# Side-chain swaps in a minibinder for an ArsR-family regulator

The target was an ArsR-family transcriptional regulator from Burkholderiaceae.

Target sequence: MDYTPGISHLASLLADPGRAAMLWALMDGSARPAGELALIAGLSASSTSGHLARLSEGGLLVAETRGRNRYYRLAAPEIGVAIEALASASLASQPPRLRAVPVSRTAPPALRQARLL

Starting binder sequence: SERDRRDRELRKLKVQILLEAPGSPEADEAIALIDRAYETGDPDRYREASEAGERALLRARRQ

The predicted pose of the binder on its target:
Amino acid sequence: MDYTPGISHLASLLADPGRAAMLWALMDGSARPAGELALIAGLSASSTSGHLARLSEGGLLVAETRGRNRYYRLAAPEIGVAIEALASASLASQPPRLRAVPVSRTAPPALRQARLL
Amino acid sequence: SERDRRDRELRKLKVQILLEAPGSPEADEAIALIDRAYETGDPDRYREASEAGERALLRARRQ
Repeated sequence: MDYTPGISHLASLLADPGRAAMLWALMDGSARPAGELALIAGLSASSTSGHLARLSEGGLLVAETRGRNRYYRLAAPEIGVAIEALASASLASQPPRLRAVPVSRTAPPALRQARLL
Repeated sequence: SERDRRDRELRKLKVQILLEAPGSPEADEAIALIDRAYETGDPDRYREASEAGERALLRARRQ
């Protein structure tokens, strides 16, 4: 039982790269079927179904039935605002990009960026 | 509304820029234009911001 579902629970839902990719895809306000979200996230159908259930139970998505298919969209526009704020804050806290100093720090690896989304 | 749709599309674009092209001058310009478009709601600013964002992403992807 999670007695304090607040920020910690929300963060755990966002930490998975597949869930982040599906949330990013829905930021335009579109409703998309599970199969499309699976392709976007690079996941199997069963894995996608589990992620969508967790996101819906966590209050981040709502499901809509359209004919024989279920479509998913963000539960509220504030979720897209929060994702934008996290992405902005993550960039602001990064070390400075390449200077005169020969540092091996670079733009975040693609894997690190995928984990944010 | 049409403004709400434009805002959501730019927000999605902004997040994509932050992840794919962080810290480039093109990305910084695009993000500033996106933020200004949110403030004004001016359709011409939305187009300008969207075009700048697409240019920043294209440059990051071409390497």

All structures and effects on binding were computed rather than measured.

## 1. R8K, R11L, K14I and S24T

The first variant combined R8K, R11L and K14I in binder helix 1 with S24T in the following loop, and ranked lower than the starting design. It traded two positive charges for hydrophobic side chains, but neither design had a reliable pose, so contacts could not explain the difference. The starting design remained the reference.

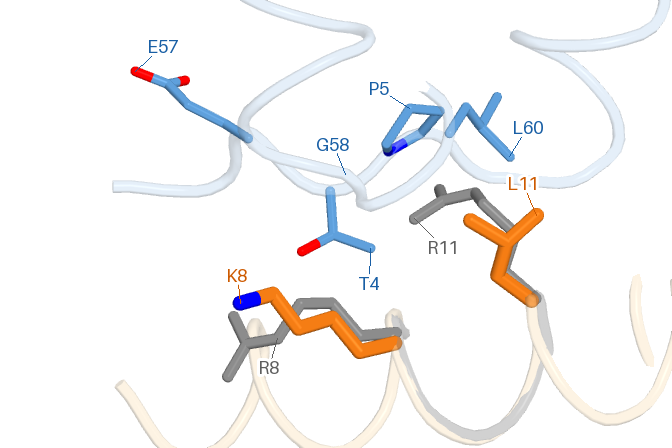
R11L and R8K near target T4, P5, E57, G58 and L60, with the old binder laid onto the new pose (old side chains gray, new ones orange, target residues blue). These views use one predicted model apiece and draw its polar contacts as dashes; the text goes by what most predictions agree on, which may be fewer bonds.

## 2. L19M and L58E

With L19M in helix 1 and L58E in helix 3, the modelled interface improved. A defined pose emerged, although neither new side chain touched the target consistently. Replacing a hydrophobic leucine with glutamate may have removed a competing sticky patch, but the two effects were not separated. Both swaps were carried into the new reference.

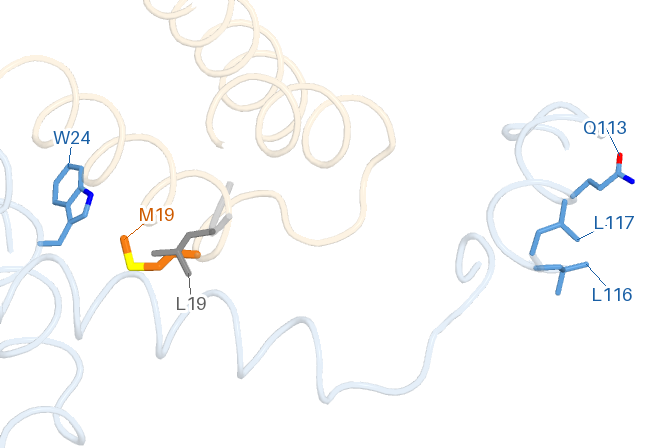
L19M with target W24, Q113, L116 and L117.

## 3. Q16M and S24T

Q16M in helix 1, paired with the loop swap S24T, was strongly disfavored by the calculation. Binder Q16 had rested against target W24, whereas binder S24 had no stable contact. The variant had no dependable pose. Glutamine's polar amide may have suited the edge of the tryptophan site better than methionine, though Q16M was not tested alone.

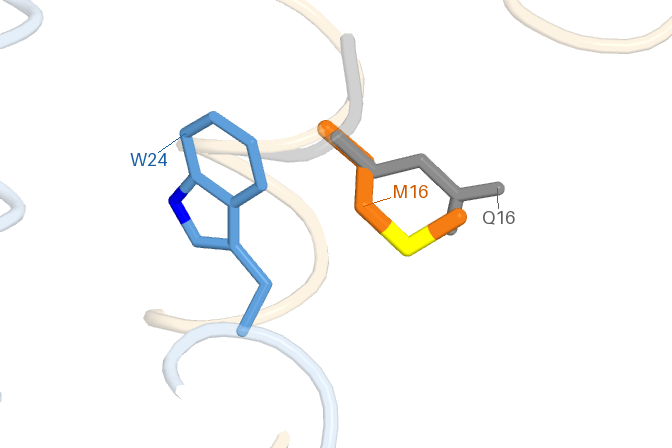
Q16M beside target W24.

## 4. R8L and G23L

Predicted affinity was much lower with R8L in helix 1 and G23L in the loop. Binder R8 had lain against target D28 and hydrogen-bonded to its backbone, while G23 had no regular partner. No reliable pose remained. Leucine may have been a poor neighbor for the aspartate, or the loop may have needed glycine's flexibility.

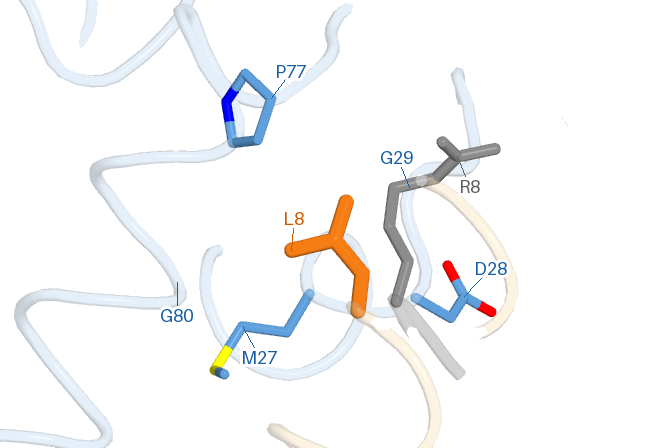
R8L with target M27, D28, G29, P77 and G80.

## 5. L18M

The single swap L18M in helix 1 ranked lower. Methionine touched the same target residues as leucine, A87, S88 and L91, but the pose moved and binder V15 lost contact with target I83. The longer, unbranched side chain may have seated the helix less well against this largely nonpolar surface.

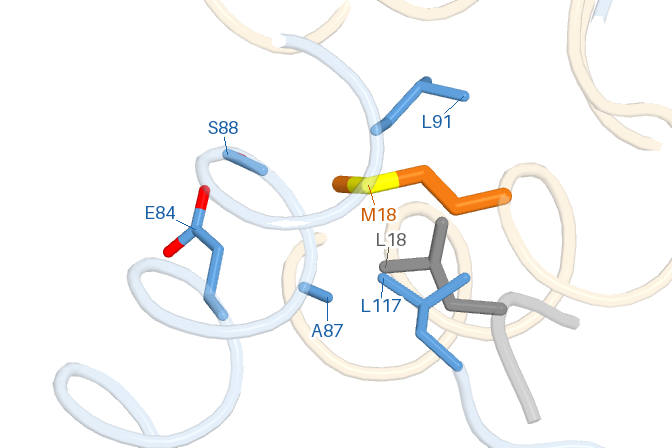
L18M with target E84, A87, S88, L91 and L117.

## 6. L18I

L18I, at the same position, was predicted to be helpful. Isoleucine kept the contacts with target A87 and L91 and gave up the one with S88. All three side chains tried here so far were hydrophobic, so shape probably mattered, with branching close to the backbone giving a better fit. This variant became the reference.

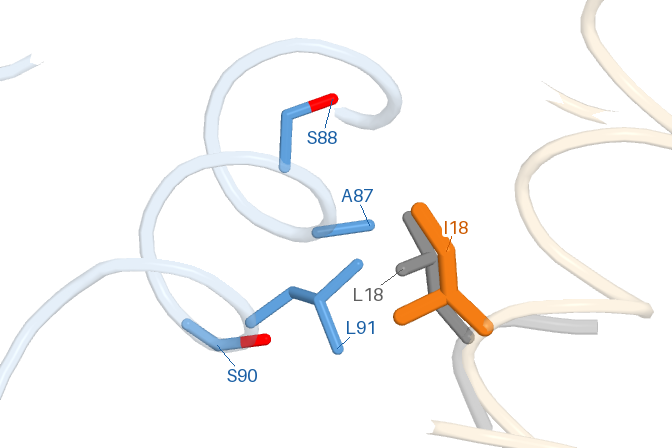
L18I with target A87, S88, S90 and L91.

## 7. R8L, K14Q, V15I and I18R

Four swaps in helix 1, R8L, K14Q, V15I and I18R, made the modelled interface deteriorate sharply. In the reference, binder R8 met target D28, K14 formed a salt bridge with target E84, and V15 nestled among target W24, M27, I83, E84 and A87. The variant, which had no credible pose, removed two positive charges, enlarged the enclosed valine and put a charge where I18 had met target A87 and L91. Any of these could have contributed.

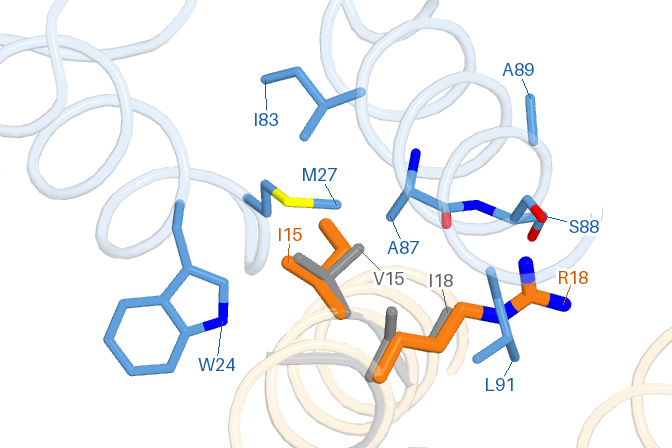
V15I and I18R laid onto the earlier design's pose, with target W24, M27, I83, A87, S88, A89 and L91.

## 8. K12N, K14M, M19V and D35R

K12N, K14M and M19V in helix 1, together with D35R in helix 2, ranked far lower. Binder K12 had stretched across target W24, A25, M27 and D28, with backbone hydrogen bonds involving W24 and A25 and a salt bridge to D28, despite the nearby positive charge of target R32. Binder K14 had paired with target E84, and M19 had by now settled against target W24.

D35R removed a negative charge near target E84, yet the variant had no reliable pose. The loss of both lysine salt bridges was a plausible cause, though no swap was isolated.

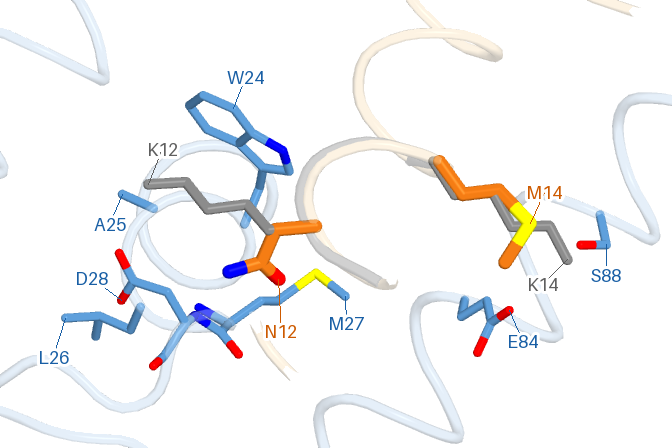
K12N and K14M laid onto the earlier design's pose, with target W24, A25, L26, M27, D28, E84 and S88.

## 9. K14V

On its own, K14V in helix 1 was predicted to be very harmful. Lysine had both lain against target E84 and paired with its charge. Short, neutral valine could not form that salt bridge, and the defined pose disappeared. This suggested a need for a long, positive side chain, consistent with the lower ranks of the variants containing K14I, K14Q or K14M.

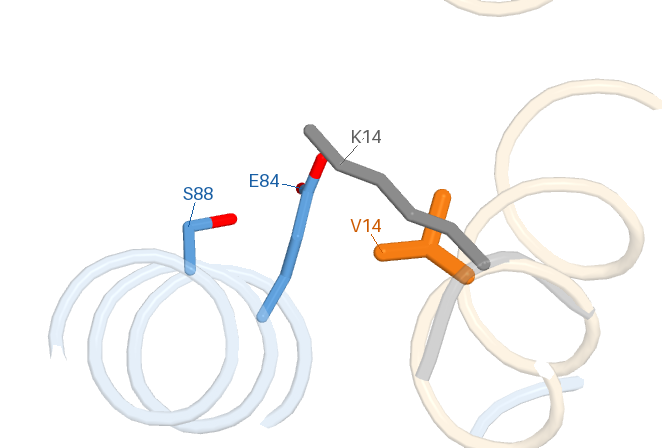
K14V laid onto the earlier design's pose, with target E84 and S88.

## 10. L10A

The calculation favored L10A in helix 1. Neither leucine nor alanine made lasting contact with the target, so the contacts offered no explanation. Alanine suits helices and may have removed unneeded hydrophobic bulk. The swap was retained in the reference.

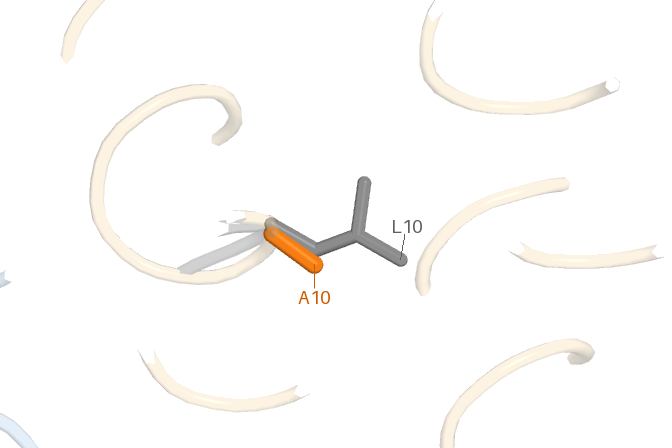
L10A, with the old binder laid onto the new pose and no target residue close enough to be drawn.

## 11. R8Q, E9A, A27G and R62Q

Predicted affinity was higher with R8Q and E9A in helix 1, A27G in helix 2 and R62Q in helix 3. The pose shifted, and binder Q8 stayed against target D28 without arginine's hydrogen bond to the backbone, so that bond appeared dispensable. Binder position 9 only grazed D28 before and after, although alanine removed a negative charge near it. Binder positions 27 and 62 had no stable contacts in either design. No single swap could be credited, and all four entered the reference.

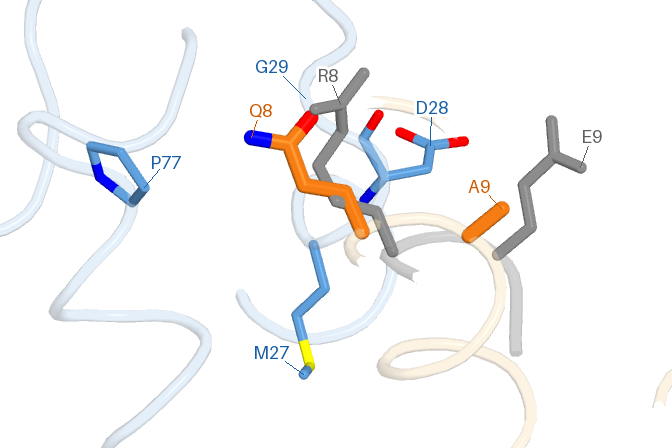
R8Q and E9A with target M27, D28, G29 and P77.

## 12. V15T, E20Q, S24D and Y38H

The variant with V15T and E20Q in helix 1, S24D in the loop and Y38H in helix 2 ranked much lower. Binder T15 still met target W24 and M27 but lost valine's contacts with I83, E84 and A87. Binder H38 lost tyrosine's packing and hydrogen bond with E84. As the pose moved, binder R11 also lost its contact with target G80 and its salt bridge to E84.

Binder position 20 had no regular partner either way, and S24D ended a faint contact with target R97. The likeliest causes were a polar hydroxyl at a hydrophobic site and the shorter reach of histidine.

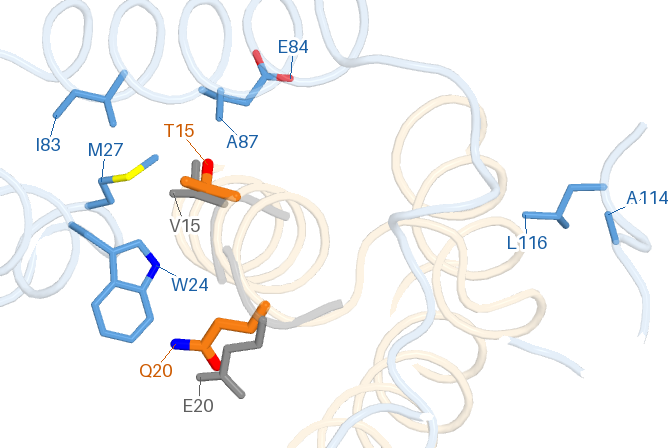
V15T and E20Q with target W24, M27, I83, E84, A87, A114 and L116.

## 13. D7T and S24T

D7T in helix 1 and S24T in the loop were predicted to be harmless, leaving the rank about the same. Binder position 7 had no consistent contact before or after, and T24 lost serine's marginal touch on target R97 as the pose shifted. This tolerance hinted that Q16M had driven the result of variant 3, although the backgrounds differed. The reference was unchanged.

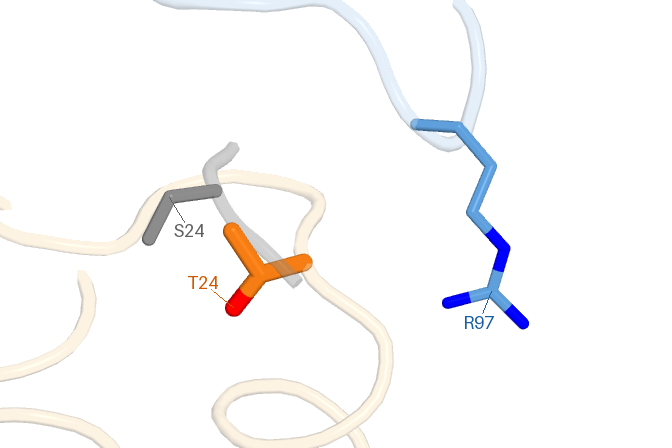
S24T near target R97.

## 14. A60Y

The modelled interface deteriorated with A60Y in helix 3. Alanine had no steady partner, whereas tyrosine reached target P102, outside the main site, and the pose changed. The added contact may have come at the expense of the fit elsewhere.

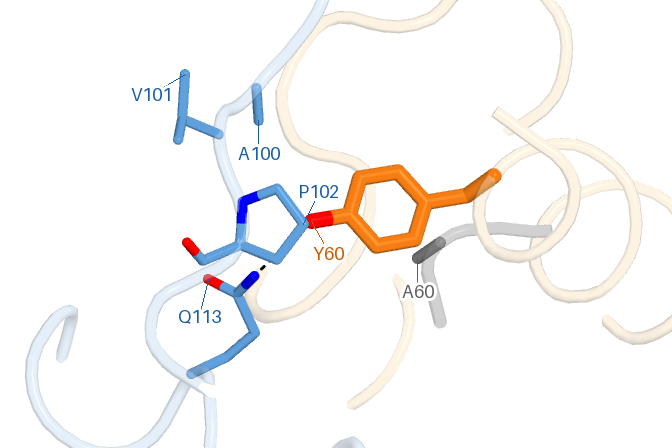
A60Y with target A100, V101, P102 and Q113.

## 15. P22G

P22G in the loop after helix 1 was disfavored by the calculation. Proline had brushed target L91, Q94 and R97, and glycine brushed only L91 and R97. With contacts this light, the loss of proline's rigidity may have mattered more than the loss of packing.

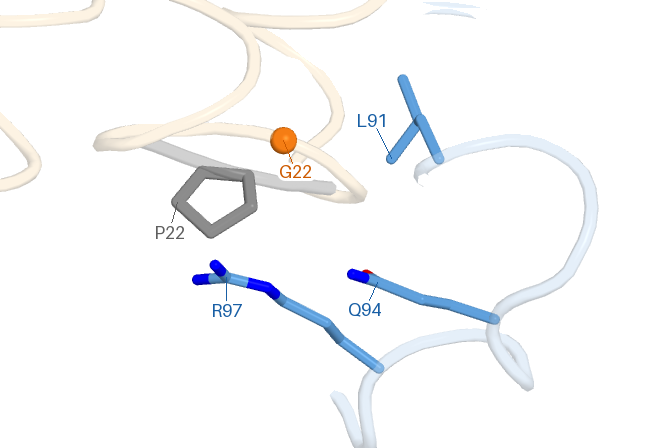
P22G with target L91, Q94 and R97.

## 16. E51R

The charge reversal E51R in helix 3 left predicted affinity essentially unchanged. The pose moved, but neither side chain engaged the target consistently, which suggested that charge mattered little here. The swap was not carried forward.

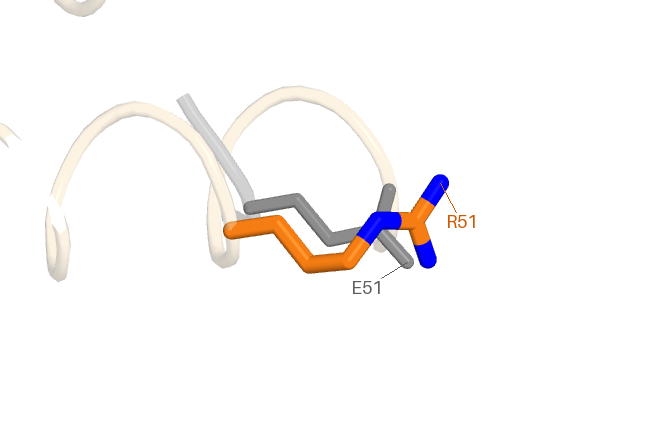
E51R, with no target residue close enough to be drawn.

## 17. Y46F

Y46F in helix 3 ranked far lower. The pose shifted, but neither ring made stable contact with the target, so the contacts did not account for the large effect. The tyrosine hydroxyl may have helped to hold the binder's own helices in position.

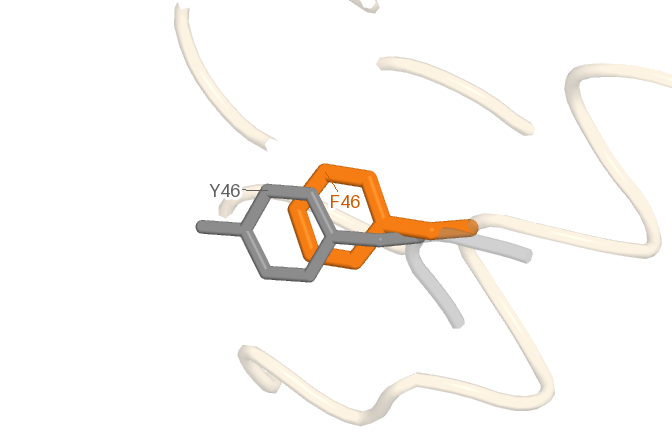
Y46F, with no target residue close enough to be drawn.

## 18. P22G and S50T

Combining P22G in the loop with S50T in helix 3 was predicted to be harmful. Of proline's light contacts with target L91, Q94 and R97, glycine kept only the first. Binder position 50 had no regular partner in either design. The result resembled that of P22G alone, with no sign of rescue by S50T.

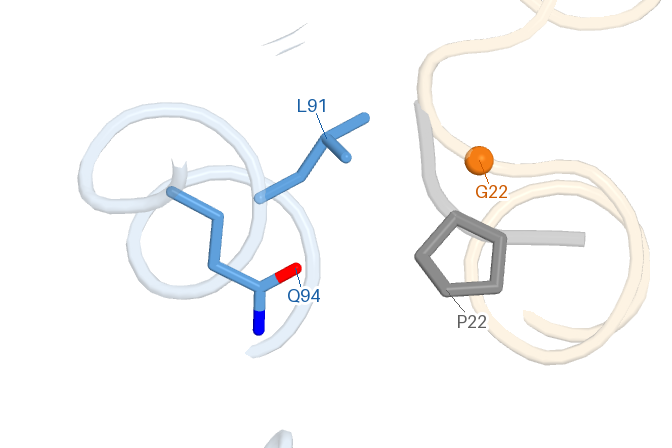
P22G with target L91 and Q94.

## Final design and the preferences of the target

Variant 11 was the best design overall, carrying R8Q, E9A, L10A, L18I, L19M, A27G, L58E and R62Q. It ranked far higher than the starting design, and its interface was predicted with confidence.

Final binder sequence: SERDRRDQAARKLKVQIIMEAPGSPEGDEAIALIDRAYETGDPDRYREASEAGERALERARQQ

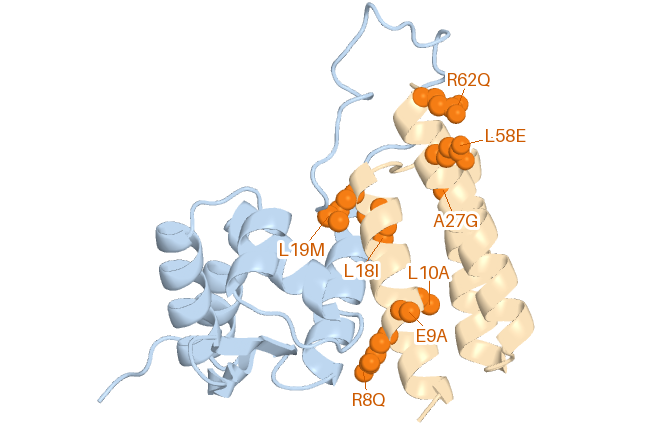
The whole final complex, with the target pale blue, the binder pale orange and side chains that differ from the start as orange spheres.

The predictions favored an interface carried by binder helix 1, with a hydrophobic center. Binder V15 fitted among target W24, M27, I83 and A87, while M19 and Q16 lay against W24. At binder position 18, facing target A87 and L91, isoleucine ranked above leucine and leucine above methionine.

Around this center, the predictions favored long, positive or hydrogen-bonding side chains facing two acidic target residues. Target E84 formed salt bridges with binder R11 and K14 and a hydrogen bond with Y38, while target D28 paired with binder K12 and touched Q8. Only K14 among these was tested by a single swap.

The calculations argued against removing the lysine charges and, less directly, against polar or charged side chains at binder positions 15 and 18 or leucine at position 8. Outside the main interface, they favored alanine over leucine at binder position 10, keeping P22 and Y46, and avoiding tyrosine at position 60.